The target is a BTB domain-containing protein from switchgrass, Panicum virgatum, and the sequence used here may be just one domain of it.

Target sequence: MKEKDTAEPIKVGDMEPCVFEELLLFMYTDRISDDKRGADKNAVMQHLLVAADRYGLGRLRLMCEVELCRGIDAPRVATTLALAEQHRCAHLKDACLTYVASQDVLGAVMETDGFKHLAASCPLVLVEILDKIVKGKRL

Starting binder, a 74-residue minibinder: DEEEEEERRRRRRAILKLFIIIAEIFAGDYSMQKKIKRLVRALLDSADGDDEDSDWDEALKKLKEIIKRFFAAQ

The site is a largely helical, hydrophobic stretch from A101 to the end of the target chain, faced by the binder's first two helices. Below, residues numbered above 100 belong to the target and all others to the binder. Structures and binding outcomes alike are computed, not measured. Each step mutates the reference, meaning the best design so far.

Binder E7 sits near the like-charged target D104, while K64, on helix 3, has no lasting target contact. Rank E7R with K64R against the reference: which binds more strongly? The variant is predicted to be stronger, and it becomes the reference. R7 only grazes D104, and the salt bridge from R11 to D104 disappears, as do the R12–L139 and L18–F115 contacts. Relief of charge repulsion may explain the gain, though K64R, still away from the target, could contribute.

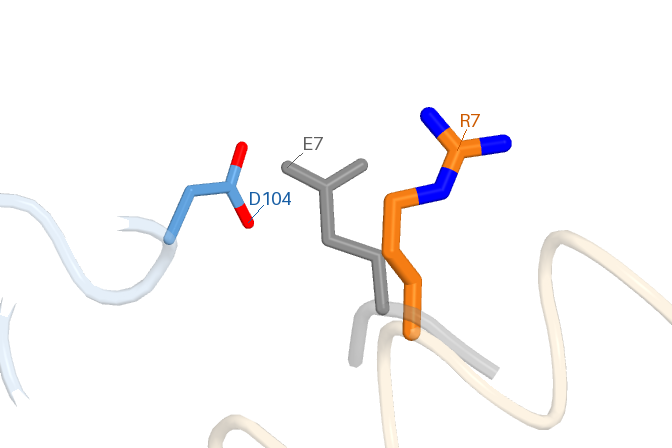
E7R beside target D104, with the old side chain in gray, the new one in orange and the target's residues in blue. Here and below, any dashes link polar atoms that lie close in one sampled model; the text counts only contacts that most of the models share.

R11 now rests against Q103, and I21 brushes M110, F115 and L126. If the binder carried R11E and I21L, would binding get stronger? No, it is predicted to weaken. E11 forms a salt bridge with K137, and L21 settles against F115 and L126, so the new contacts do not explain the loss. Another acid near D104 may be unfavorable.

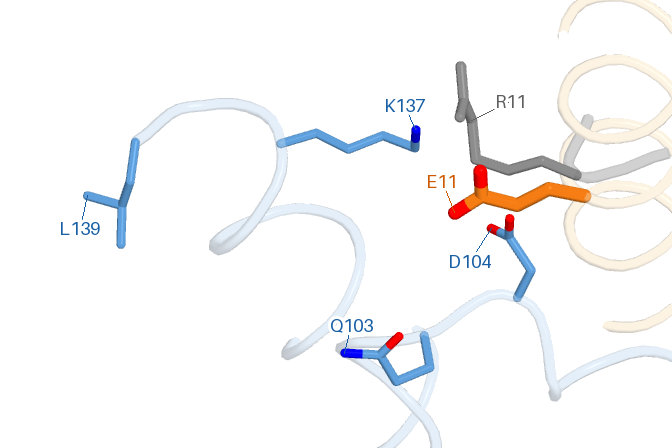
R11E with target Q103, D104, K137 and L139.

R12 grazes L139, and L39, on helix 2, lies against L130 and D131. Were the binder to carry R12S and L39R, how would it fare? Likely worse than the reference. Neither new residue holds a contact, and the I25–P123 and K35–V127 contacts vanish, although R10 gains a salt bridge with D104. A charged side chain probably suits the surface around L130 poorly.

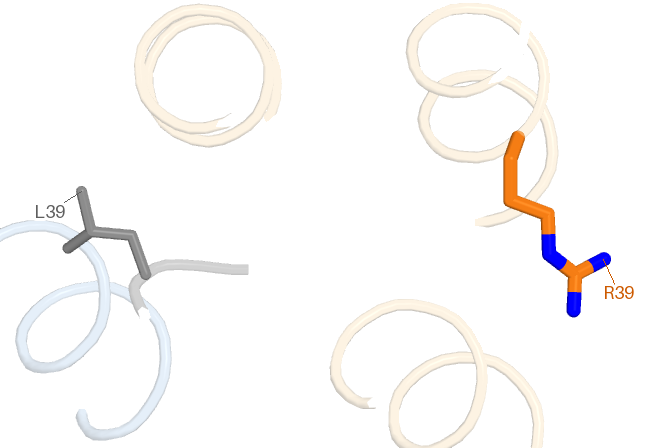
L39R, with the old binder laid onto the new pose and no target residue near enough to draw.

F26 covers P123, L124 and V127, while L43 meets V134 and L139. Which binds more strongly, the variant with F26L and L43F or the reference? The prediction favors the reference. L26 keeps only L124, and F43 has no stable partner. New L18–F115 and L39–V134 contacts apparently cannot offset the thinner packing at both ends of the patch.

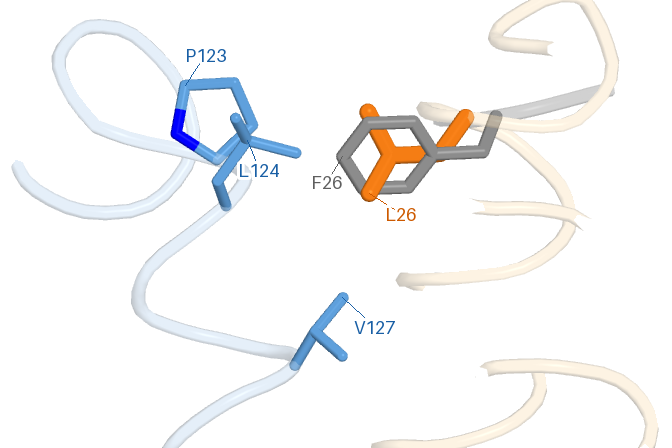
F26L with target P123, L124 and V127.

L18 nestles among L106, M110, L126, I129 and L130, with L39 also touching L130. Would L18V and L39K strengthen binding? No, predicted binding falls sharply, and the binder cannot be placed reliably. Shortening a central hydrophobic side chain and adding a charge beside the same patch could each be responsible.

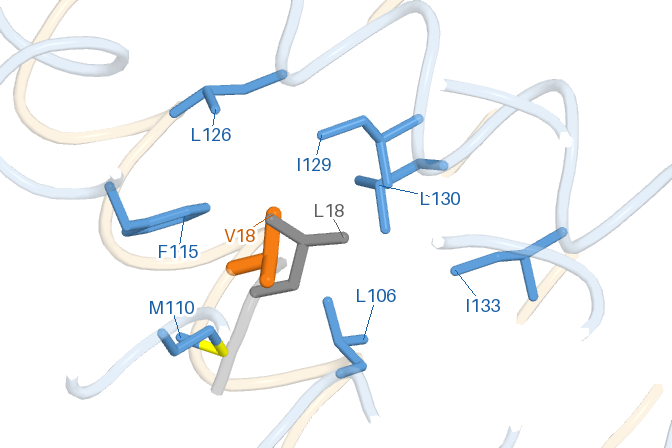
L18V among target L106, M110, F115, L126, I129, L130 and I133.

A14 touches L106, and I15 touches I133. How would a binder with A14L and I15P fare? Likely on par with the reference, which stays. However, the binder adopts a different pose, in which neither new residue keeps a target contact. Proline tends to disrupt helices, so the tie says little about whether the original arrangement tolerates these mutations.

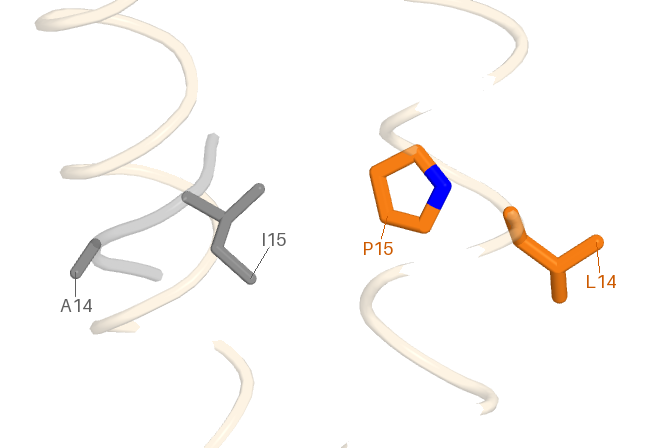
I15P and A14L, with the old binder laid onto the new pose and no target residue near enough to draw.

R11 leans on Q103, and R12 just reaches L139. Rank R11Y with R12M against the reference: which binds more strongly? Neither; they look equivalent in the prediction, and the reference is kept. Y11 hydrogen-bonds to the A101 backbone and lies along S102, Q103 and L106, while M12 finds no partner. The mutations may offset each other, or both may matter little here.

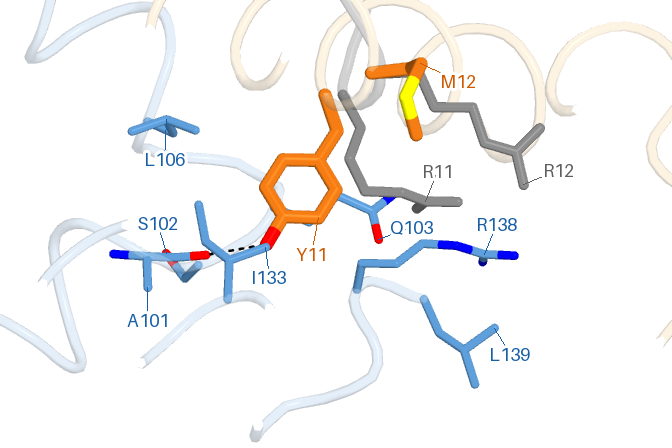
R11Y and R12M with target A101, S102, Q103, L106, I133, R138 and L139.

I15 sits against I133, and S46 skims L139. If the binder carried I15R and S46F, would binding get stronger? No, it is expected to be much weaker, with no dependable pose emerging. Arginine may put a charge into a hydrophobic space, and phenylalanine may crowd the target's tail, but their effects cannot be separated.

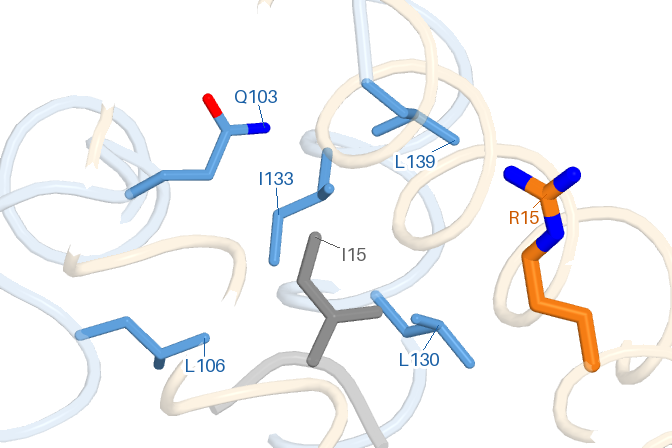
I15R, laid onto the earlier design's pose, with target Q103, L106, L130, I133 and L139.

R7 lightly touches D104, and A14 meets L106. Were the binder to carry R7A and A14R, how would it compare? Likely far worse than the reference. A7 loses the target, while R14 lies against L106 and G107. Removing a positive charge near D104 and placing one against a nonpolar surface are both plausible costs.

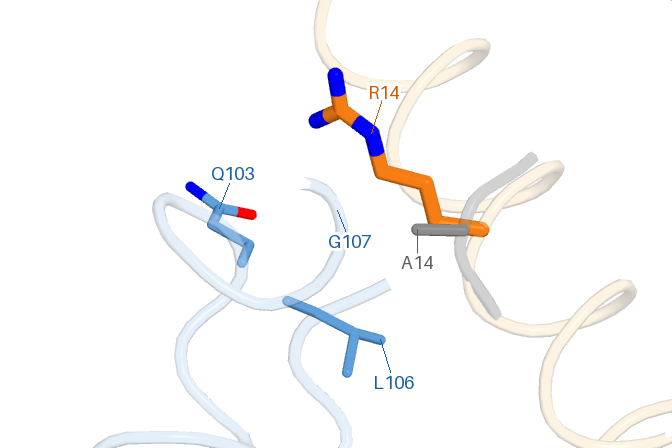
A14R with target Q103, L106 and G107.

R7 is at the edge of D104, and F19 grazes L130. Set R7L with F19Y against the reference: which binds more strongly? The reference does, as modelled. L7 makes no lasting contact, and Y19 grazes L130 as phenylalanine did. Losing the arginine again suggests its charge matters, though the added hydroxyl could also hurt.

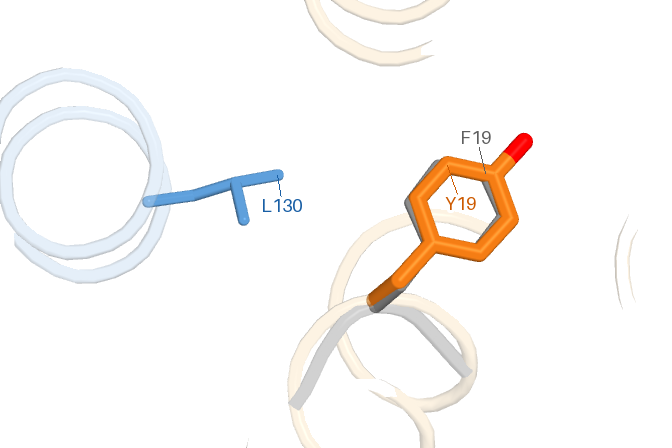
F19Y beside target L130.

F19 borders L130, and F26 spans P123, L124 and V127. Would binding get stronger with F19D and F26S? No, it is predicted to weaken greatly, and the complex has no trustworthy arrangement. Replacing both aromatic rings with small polar groups probably strips away hydrophobic surface that holds helix 1 against the target.

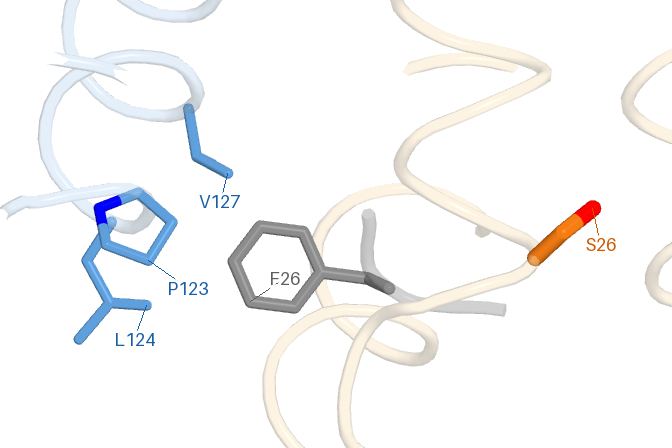
F26S, laid onto the earlier design's pose, with target P123, L124 and V127.

R11 contacts Q103, and L18 fills the space among L106, M110, L126, I129 and L130. How would the binder fare with R11T and L18I? Likely much worse than the reference. T11 hydrogen-bonds to the Q103 backbone. I18 keeps M110, I129 and L130 and adds F115, but loses L106 and L126. Isoleucine, like valine, branches close to the backbone and may fit poorly here, although neither was tried alone.

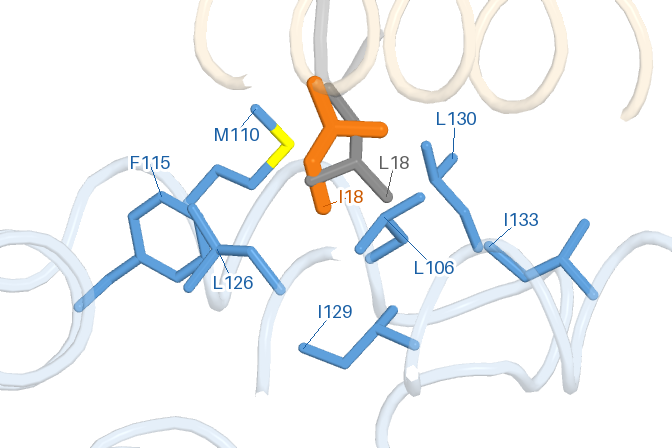
L18I among target L106, M110, F115, L126, I129, L130 and I133.

A14 touches only L106, and D57, on helix 3, has no regular target partner. Rank A14Y with D57F against the reference: which binds more strongly? The variant appears stronger in the prediction, and both mutations carry forward. Y14 lies across L106, G107 and M110 and hydrogen-bonds to E111, while R12 firms up against L139 and L39 reaches V134. Glycine probably leaves room for the flat ring. F57 stays off the target, but an indirect contribution is possible.

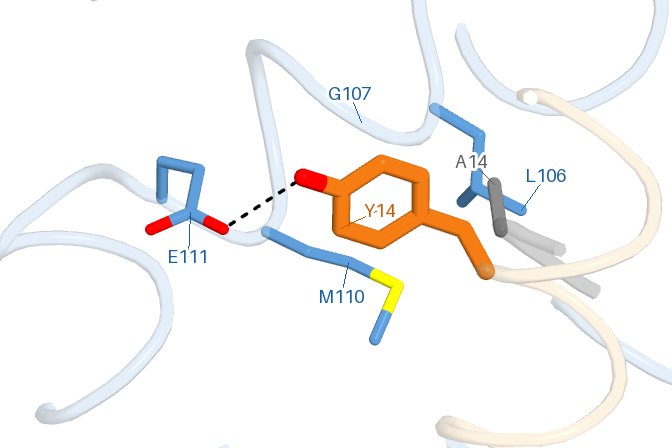
A14Y with target L106, G107, M110 and E111.

In this reference F19 rests on L130, and L43 on V134 and L139. If the binder carried F19K and L43I, would binding get stronger? No, predicted binding drops steeply, and the binder's position becomes uncertain. As with F19D, a charge beside L130 is a likely liability, though isoleucine may also disturb the fit at V134.

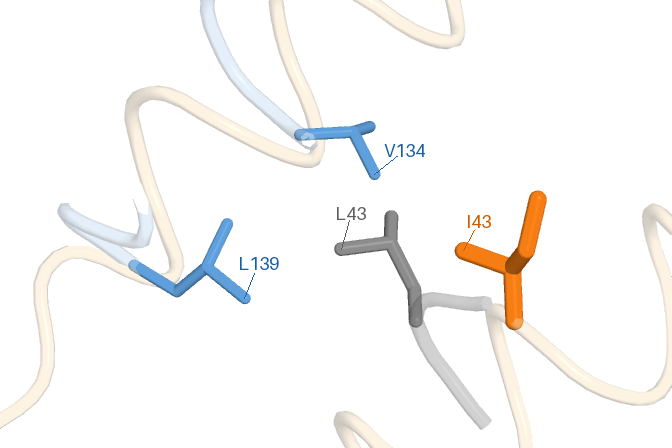
L43I, laid onto the earlier design's pose, with target V134 and L139.

Y14 covers L106, G107 and M110 and bonds to E111, while L43 meets V134 and L139. Were the binder to carry Y14L and L43M, how would it do? Likely far worse than the reference. L14 retains L106 and G107 but loses M110 and the hydrogen bond, and M43 keeps only V134. Tyrosine's reach and hydroxyl seem valuable, though the methionine may share the blame.

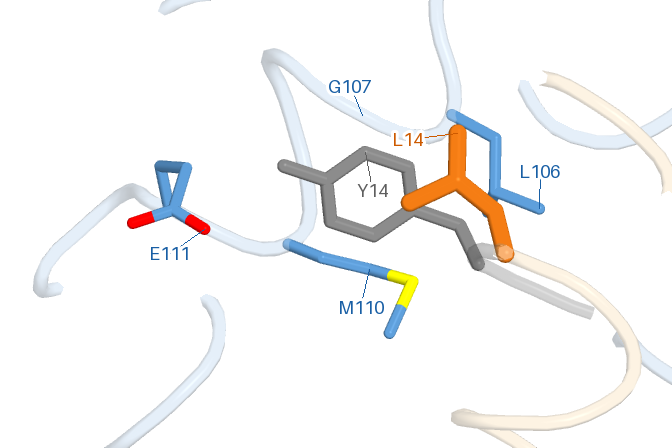
Y14L with target L106, G107, M110 and E111.

R11 now hydrogen-bonds to the backbones of A101 and R138, while K62, on helix 3, is clear of the target. Which binds more strongly, the variant with R11Y and K62R or the reference? The variant is predicted to, and it becomes the reference. Y11 again bonds to the A101 backbone and lies along S102, Q103 and L106. R62 makes no stable contact, and R12 lets go of L139. Since R11Y only tied earlier, any benefit may depend on having Y14 nearby or keeping R12, or may come from K62R.

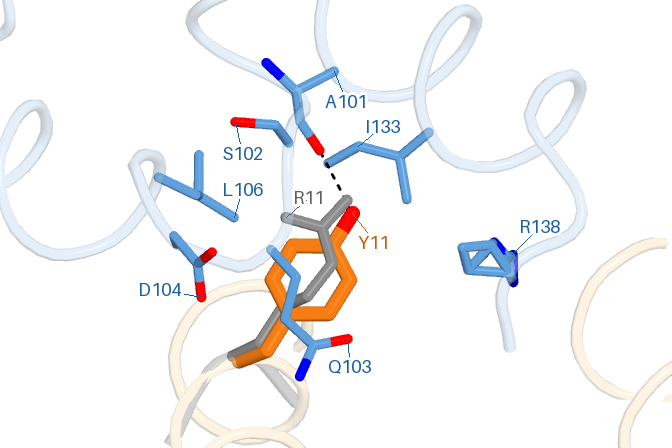
R11Y with target A101, S102, Q103, D104, L106, I133 and R138.

This is the best design overall, with a confidently modelled interface and far better predicted binding than the start. It carries E7R, R11Y, A14Y, D57F, K62R and K64R.

Final binder: DEEEEERRRRYRRYILKLFIIIAEIFAGDYSMQKKIKRLVRALLDSADGDDEDSDWFEALKRLREIIKRFFAAQ

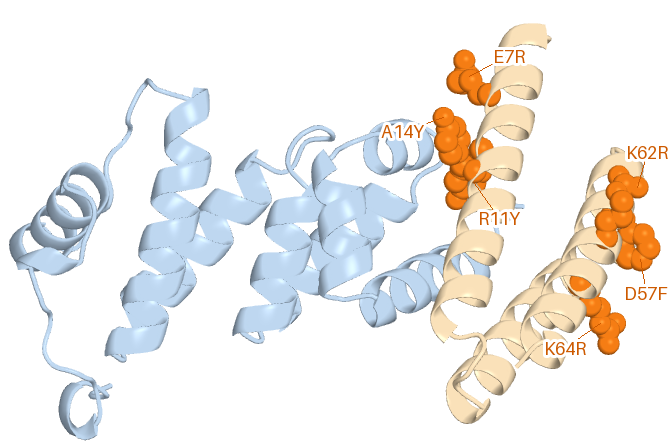
The whole final complex, with the target in pale blue, the binder in pale orange and side chains that differ from the start as orange spheres.

The predictions favor a continuous hydrophobic face against this target. Binder L18 sits centrally against M110, L126, I129 and L130, supported by I15 at I133, F19 at L130 and I22 at L126, V127 and L130. I25, F26 and M32 cover the region of P123, L124 and V127, while L39 and L43 meet V134.

At the rim, the predictions favor arginine at position 7, which ends up in a salt bridge with D104, and tyrosine at 14, pairing a flat ring with a hydrogen bond to E111. Tyrosine at 11 suits the A101 backbone, with less certain benefit. Because all mutations came in pairs, the cautions are inferences too: avoid charges at 15, 19 and 39, valine or isoleucine at 18, smaller side chains at 26, and replacements for leucine at 43.